Side-chain replacements in a minibinder against a halobacterial UspA domain

The target is a UspA domain protein from Halobacteria, a member of the universal stress protein family. The site considered here runs along a strand near its C terminus and takes in the neighbouring helices and loops. The binder is a minibinder of 74 residues. Nothing here comes from an assay: every structure and every effect on binding is a model's prediction.

Target sequence: MFNRILLPTDGTDAMQTVIDHAIDIASRRDAVIHILYVVDDRAFLTLQDGMKADVIAELEAEGETALEATARLFDDSDIKTTTALRKGDPADEIISYATETDVDLITMGTRRADYTENLVGSVSQSIVARADTPVLTTNLTRDDDI

Starting binder sequence: MSKRRKRLDREEFGEVIKEFEKEYGVEAEVEEDRVYLYLNVDDDGILLKVFMNNDNSIEIINLVLDIYEKKMAQ

The two are predicted to dock like this:
Amino acid sequence: MFNRILLPTDGTDAMQTVIDHAIDIASRRDAVIHILYVVDDRAFLTLQDGMKADVIAELEAEGETALEATARLFDDSDIKTTTALRKGDPADEIISYATETDVDLITMGTRRADYTENLVGSVSQSIVARADTPVLTTNLTRDDDI
Amino acid sequence: MSKRRKRLDREEFGEVIKEFEKEYGVEAEVEEDRVYLYLNVDDDGILLKVFMNNDNSIEIINLVLDIYEKKMAQ
């Protein structure tokens, strides 16, 4: 019986449709939402140690802000959430988190445009292809309501 | 046995998936131990991947199909 749902976030406000679906699923199962932000530090691995530390600290602070913002989108619900921050390759870290915490479902957003599909396709397609955990992807809603 | 729901075998799982396709008009793709369900509502696409050897798969499908029905009813 499942009760742990992983919600990777990129920190953007386009997540509302994904959040609404996560709330619906979690409320039916009394599940906890694990909100995960992955700091992609791969571009900075070759920096000198002092500069690298400063950049990573700034990215971590941005990640904590994104986690808080995403968590606030659950404030009008009774859904329990927890947040986590990881560093590394986003797809690798999401899959590892799902395995390490034994989550039952990964739910995440994708974008609809050809260019956006290619960008989201690299992370979400990788997770769909590689994860041993069930995955639900939802197209992100721009400014259109529903 | 009755304490924990018995896992469907491959053939039984495949038949359940065909019933979902027929009943809900959704597209399913079955490959080895995994199933991909594709649901489209006015360009709001949903993709669900589940596994035959996961005890939660049928329940997850039912929950997602309920979301899909709500979107179609609107």

In the starting design, the binder's third strand and the loop before it pair with the target strand, with backbone hydrogen bonds from binder G45, L47 and K49 to target N139, T137 and V135, respectively. The binder's second helix lies across target F2 and the helical stretch from H21 to R29. Each mutant is made from, and compared with, the best design so far, called the baseline. At first this is the starting design.

The first mutant combines R34->L and I67->F. Binder R34, on the second strand, only grazes target A129, while I67, on the second helix, rests against target H21, D24 and I25. Predicted binding strength seems level with the baseline, and neither replacement is kept. L34 has no steady target contact. F67 meets target D20, H21 and D24, trading away I25, and binder V64 now reaches target H21. This part of the target helix appears to accommodate a ring without obvious benefit.

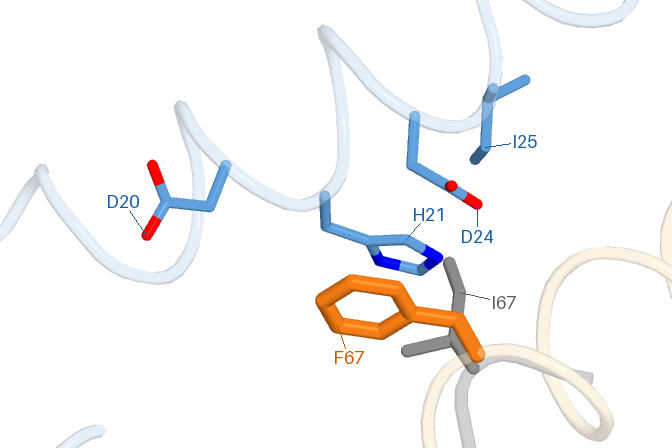
Binder I67->F beside target D20, H21, D24 and I25, with the old side chain in gray, the new one in orange and target residues in blue. These views use one predicted model apiece and draw its polar contacts as dashes; a bond that most other predictions lack is treated as absent in the text.

The replacement I60->T alters a second-helix residue that touches target F2 and P134. The model flags it as probably far looser than the baseline, and it is dropped. T60 retains target F2 but loses P134. Binder N56 also stops leaning on target F2, although L63 gains target I25. A smaller, partly polar side chain probably fills this nonpolar patch less well than isoleucine.

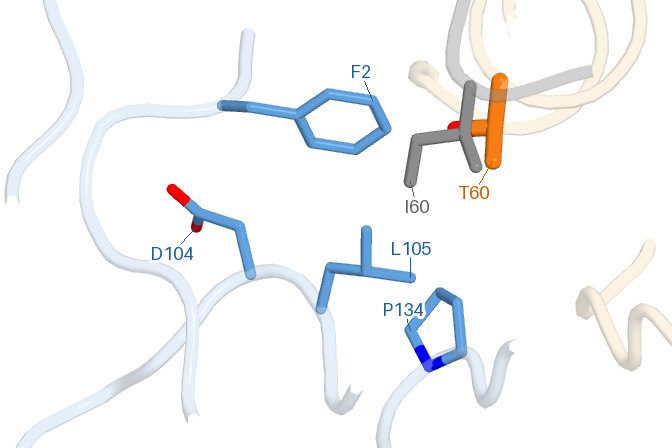
Binder I60->T with target F2, D104, L105 and P134.

Next, F51->V is paired with I67->S. Binder F51, on the third strand, covers target D132, T133 and P134, and I67 contacts target H21, D24 and I25. The computed verdict is greatly reduced binding, so the baseline stands. The model cannot place this mutant reliably, leaving no new contacts to read. Both replacements remove nonpolar surface, a plausible cause, but this pair cannot show how much each matters.

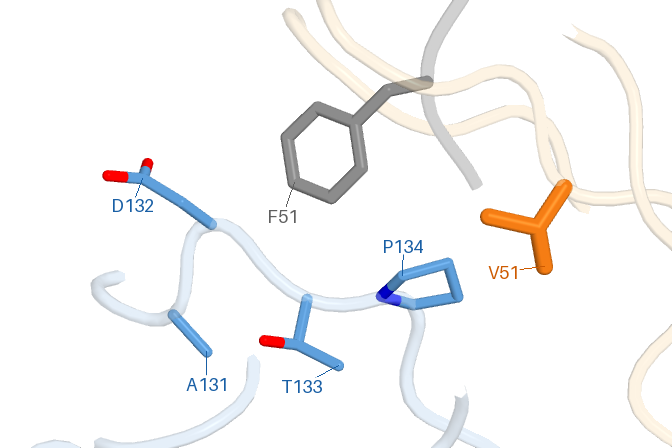
Binder F51->V, overlaid on the baseline pose, with target A131, D132, T133 and P134.

The mutant carrying E59->V and V64->N changes the second helix twice. Binder E59 lies against target F2 and R29 and forms a salt bridge with the latter, while V64 touches target L136. Predicted affinity declines steeply from the baseline, and the pair is discarded. No dependable bound arrangement emerges. Valine cannot make the salt bridge, and asparagine brings a polar amide to a nonpolar contact, so either or both could be responsible.

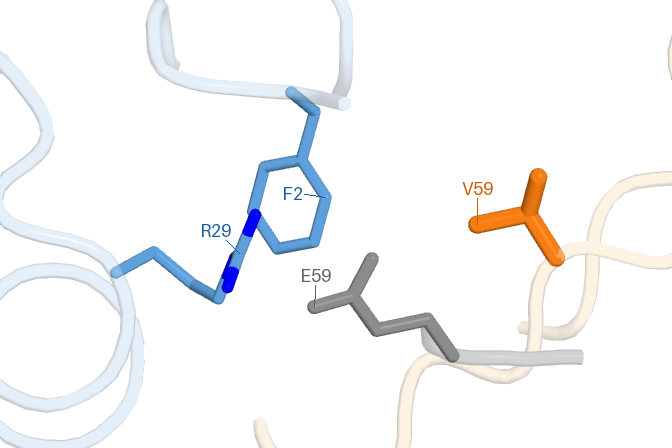
Binder E59->V, overlaid on the baseline pose, with target F2 and R29.

L47->W falls within the paired strand, where binder L47 touches target V128 and shares backbone hydrogen bonding with target T137. Modelled binding strength seems far lower than for the baseline, so leucine stays. The binder's position becomes uncertain. A bulky, rigid indole may not fit beside target V128 while the two backbones remain close enough to pair.

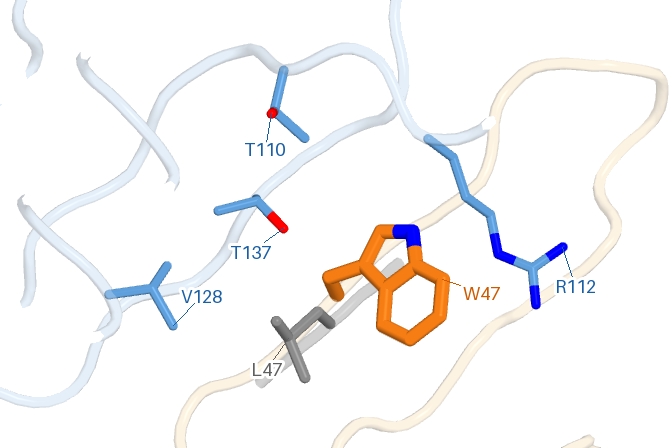
Binder L47->W with target T110, R112, V128 and T137.

Another mutant joins L48->W to K71->H. Binder L48, on the third strand, sits against target L136, whereas K71, late in the second helix, only brushes target H21. The prediction flags the pair as probably much looser than the baseline, and it is not kept. The model finds no convincing complex. Crowding at position 48 is a reasonable suspicion, though the two replacements are not separated here.

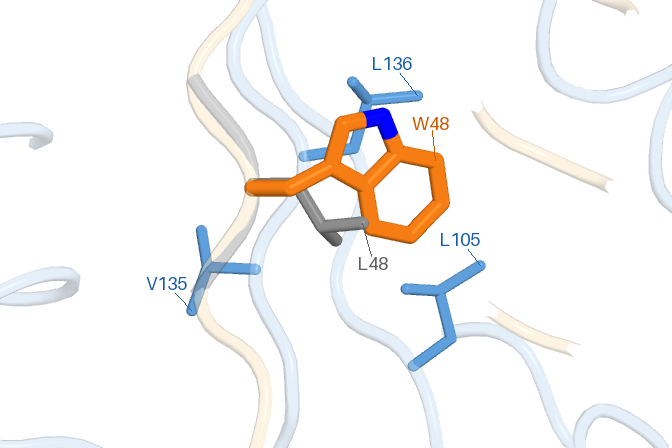
Binder L48->W with target L105, V135 and L136.

L48->F puts a smaller aromatic ring at the same position, in place of the leucine that contacts target L136. The predicted verdict is sharply reduced binding, and the baseline is retained. Again there is no trustworthy placement. Phenylalanine is also hydrophobic, which suggests that size and shape matter at this position and that nonpolar character is not enough.

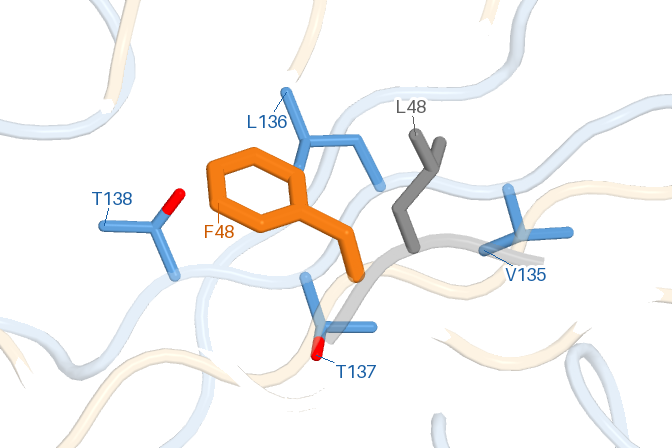
Binder L48->F, overlaid on the baseline pose, with target V135, L136, T137 and T138.

K71->P replaces the helical lysine that makes only glancing contact with target H21. Computed affinity falls far below the baseline, and the replacement is rejected. No reliable complex is available to inspect, and so faint an original contact hardly explains the result. Proline lacks a backbone amide hydrogen and restricts the chain, so it may distort the end of the helix that presents binder I67 and K70.

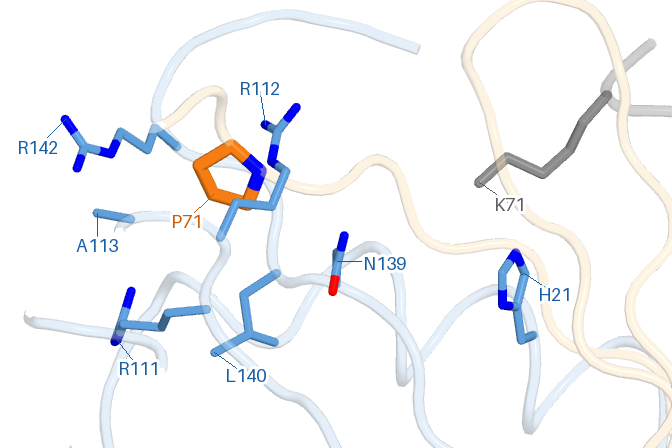
Binder K71->P, overlaid on the baseline pose, with target residues including H21, R112 and N139.

D44->Y and I60->Y introduce two tyrosines. Binder D44, in the loop before the third strand, skims target R112, N139 and T141, while I60 contacts target F2 and P134. Predicted binding strength seems much lower than for the baseline, and neither is carried forward. Yet Y44 lies against target T17, H21 and T138 and hydrogen bonds to H21. Y60 keeps its old partners, adds target D104 and L105, and hydrogen bonds to the D104 backbone.

Elsewhere in this mutant, binder L63 gains target I25, but binder N56, E59 and V64 lose their packing against target F2, R29 and L136, respectively. One reading is that the added bulk shifts the helix out of its seat. New contacts at a replaced residue must be weighed against losses around it.

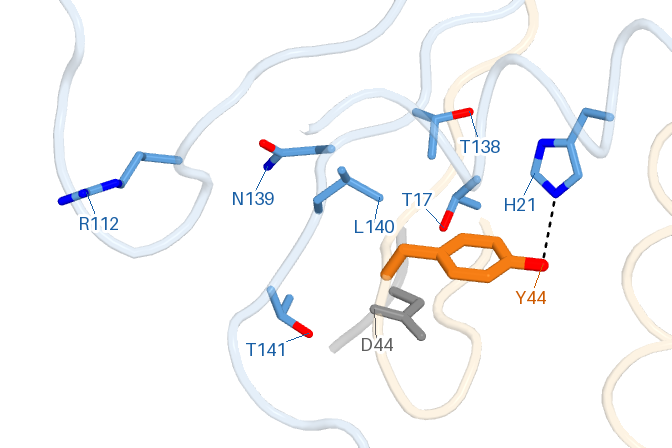
Binder D44->Y with target residues including T17, H21 and T138.

F51->V now appears alone, removing the ring that covers target D132, T133 and P134. The model's verdict is greatly reduced binding, so phenylalanine stays. The mutant has no well-defined bound position. This replacement is thus sufficient for a large predicted loss without I67->S, perhaps because short, branched valine cannot reach the target loop.

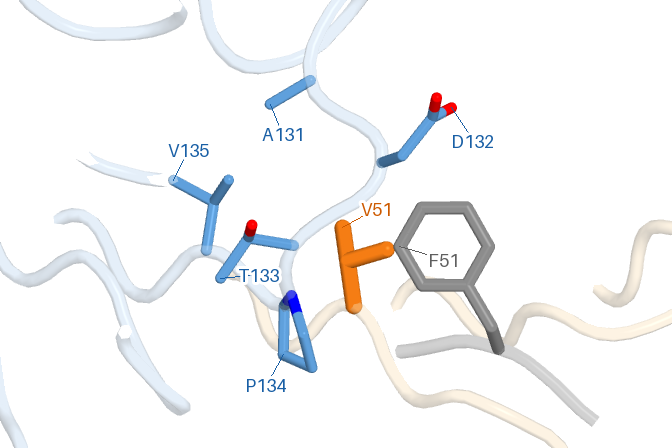
Binder F51->V, overlaid on the baseline pose, with target A131 through V135.

R34->Q is then combined with F51->E. Binder R34 is at the edge of contact with target A129, and F51 lies over the target loop from D132 to P134. Predicted affinity shows no real departure from the baseline, which remains in place. Q34 still only grazes target A129, and E51 rests against target D132 despite their like charges. Binder I46 gains target H21, and V50 and N54 both gain target P134, while N56 loses its packing with target F2. Binder K70 also no longer sits near the like-charged target R28. These adjustments may compensate for the missing ring.

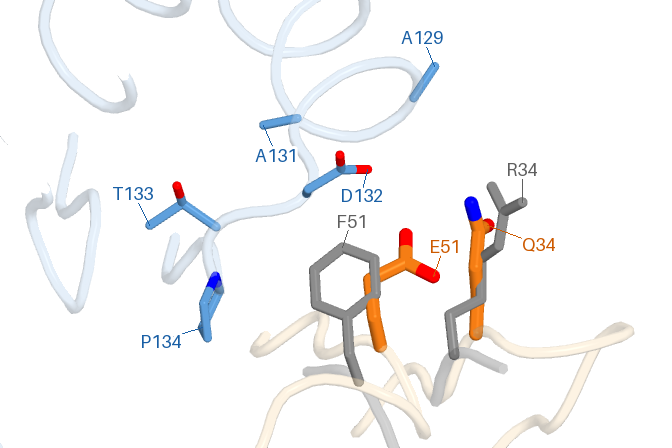
Binder F51->E and R34->Q with target A129, A131, D132, T133 and P134.

K71->R preserves the positive charge of a residue that scarcely reaches target H21. Modelled binding strength seems level with the baseline, so lysine is retained. R71 lies against target H21 and hydrogen bonds to it. Arginine suits a helix, unlike proline, but an extra bond at the rim of the interface may be worth little where water competes for it.

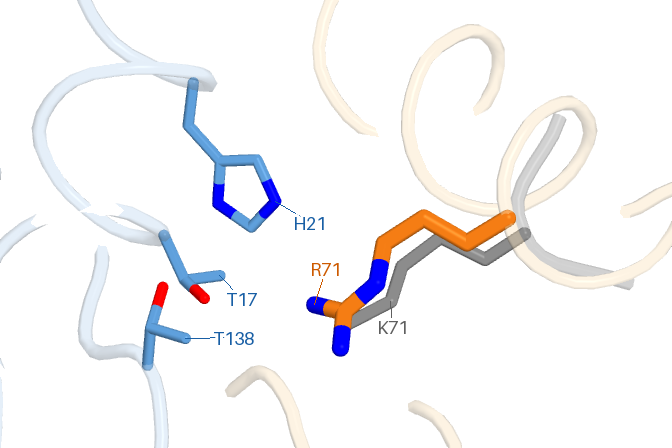
Binder K71->R with target T17, H21 and T138.

D43->K and F51->R both make the binder more positive. Loop residue D43 lightly touches target R112, and F51 contacts target D132, T133 and P134. The model flags this mutant as probably far looser than the baseline, and it is set aside. K43 merely brushes target D145. R51 meets target D132 in a salt bridge but no longer covers T133 or P134. Charge complementarity would favor arginine over glutamate here, yet the glutamate mutant fares better in the predictions. The salt bridge does not explain this, and each mutant carries a second replacement that clouds the comparison.

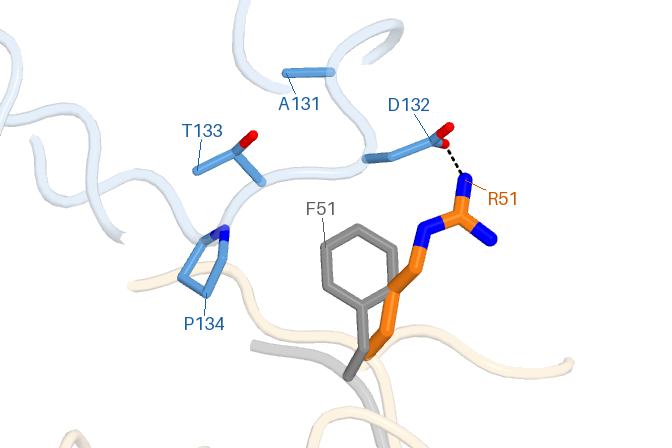
Binder F51->R with target A131, D132, T133 and P134.

L48->W is next made by itself, at the leucine that meets target L136. The computed verdict is severely reduced binding, and the baseline holds. The model again settles on no reliable complex, so K71->H is not needed to account for the earlier loss. Together with L48->F, this suggests a space that suits leucine and is too tight for an aromatic ring.

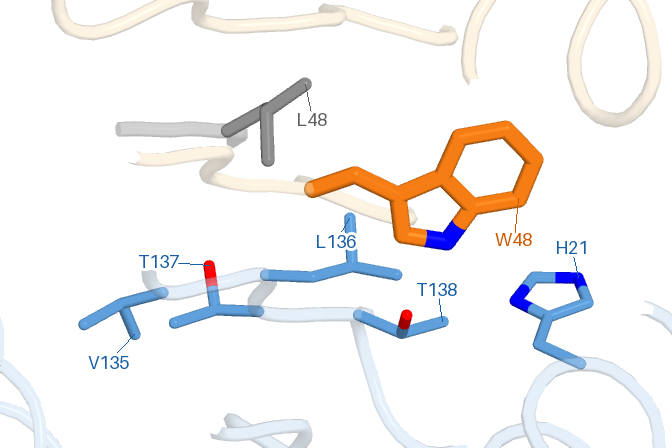
Binder L48->W, overlaid on the baseline pose, with target H21 and V135 through T138.

D44->Q is paired with L47->M. Binder D44 makes passing contact with target R112, N139 and T141, while L47 touches target V128 and pairs with the T137 backbone. Predicted affinity improves over the baseline, and this mutant, with both replacements, becomes the new baseline. Q44 lightly brushes target T17, H21, T138, N139, L140 and R142. M47 keeps the contacts leucine had, and binder K49 loses its packing against target V128. The contacts do not clearly explain the gain. Flexible methionine may settle where tryptophan cannot, or shedding a negative charge may help against this acidic target, but neither replacement can be credited alone.

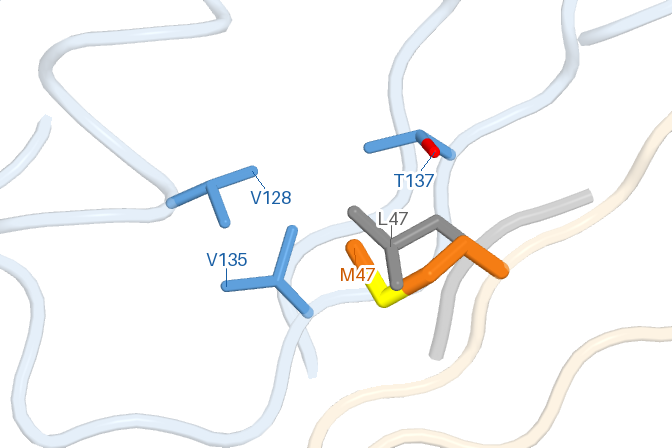
Binder L47->M with target V128, V135 and T137.

On this baseline, F51->K is combined with L63->V. Binder F51 covers target D132, T133 and P134, and L63, in the second helix, contacts target F2, R28 and R29. Computed binding strength seems far lower than for the baseline, and both are dropped. The mutant cannot be positioned with confidence. Losing the ring, or shortening a central helix contact with a residue less suited to helices, could each contribute.

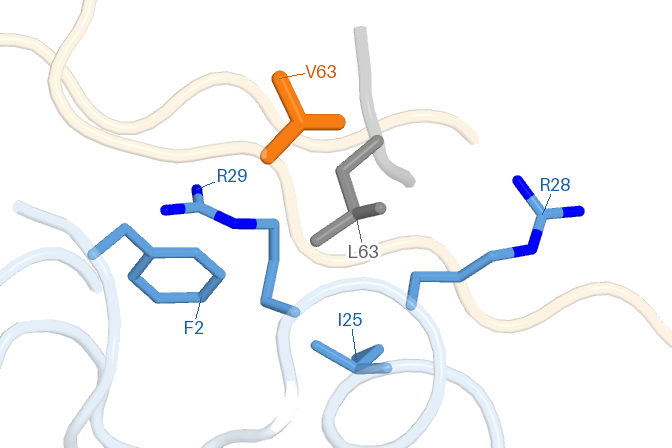
Binder L63->V, overlaid on the baseline pose, with target F2, I25, R28 and R29.

I46->M changes a third-strand residue that, in the current baseline, touches target H21 and L136. The prediction flags it as probably tighter than the baseline, and it is kept. M46 holds both contacts and extends to target T138. Binder I67 and K71 gain packing against target H21, and the salt bridge to target D24 passes from binder K71 to K70. The longer, unbranched side chain probably spans the gap between the target's helix and strand more comfortably.

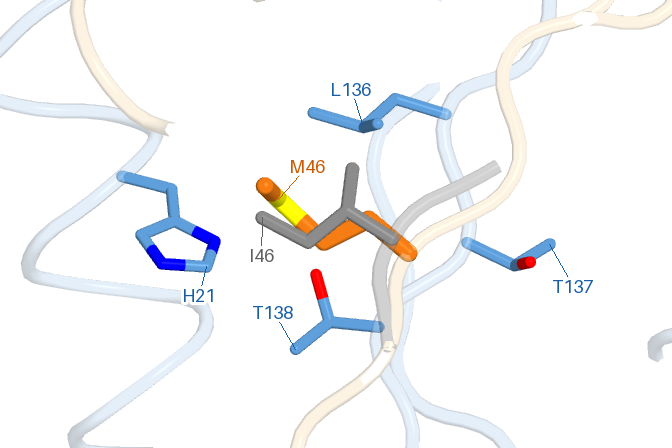
Binder I46->M with target H21, L136, T137 and T138.

The best design overall therefore carries D44->Q, I46->M and L47->M, and it is predicted to bind far better than the starting design, with a confidently modelled interface.

Final binder sequence: MSKRRKRLDREEFGEVIKEFEKEYGVEAEVEEDRVYLYLNVDDQGMMLKVFMNNDNSIEIINLVLDIYEKKMAQ

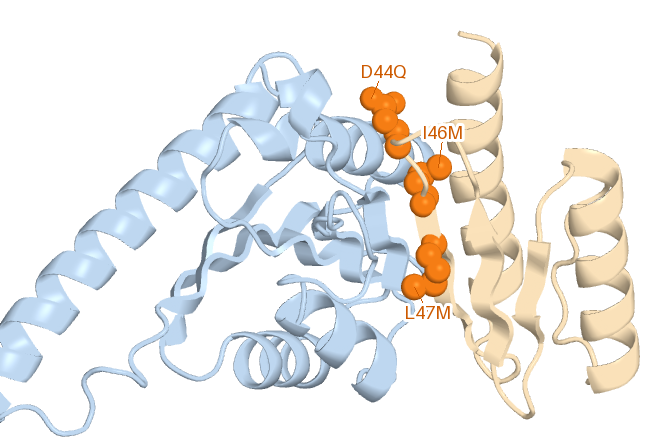
The whole final complex, with the target in pale blue, the binder in pale orange and the side chains that differ from the start as orange spheres.

Against this target, the predictions favor a binder whose backbone at positions 45, 47 and 49 pairs with target N139, T137 and V135, supported by nonaromatic hydrophobic side chains. Methionine suits binder position 46, and methionine at 47 is favored together with glutamine at 44. Leucine is preferred at 48, against target L136. Phenylalanine at 51 covers the target loop from D132 to P134, and only glutamate, accompanied by R34->Q, matches it among the replacements tried.

On the binder helix, the predictions favor keeping aliphatic I60, L63, V64 and I67 over the surface around target F2, I25, P134 and L136. Binder E59, D66 and K70 border these with salt bridges to target R29, R28 and D24, though none of these bridges is tested alone. The replacements to avoid are tryptophan at 47, aromatic rings at 48, valine at 51, threonine at 60 and proline at 71. Positive residues at 51 and tyrosine at 60 are also suspect, on the evidence of paired replacements only. Overall, the predictions favor modest changes of shape that preserve both the strand pairing and the seating of the helix.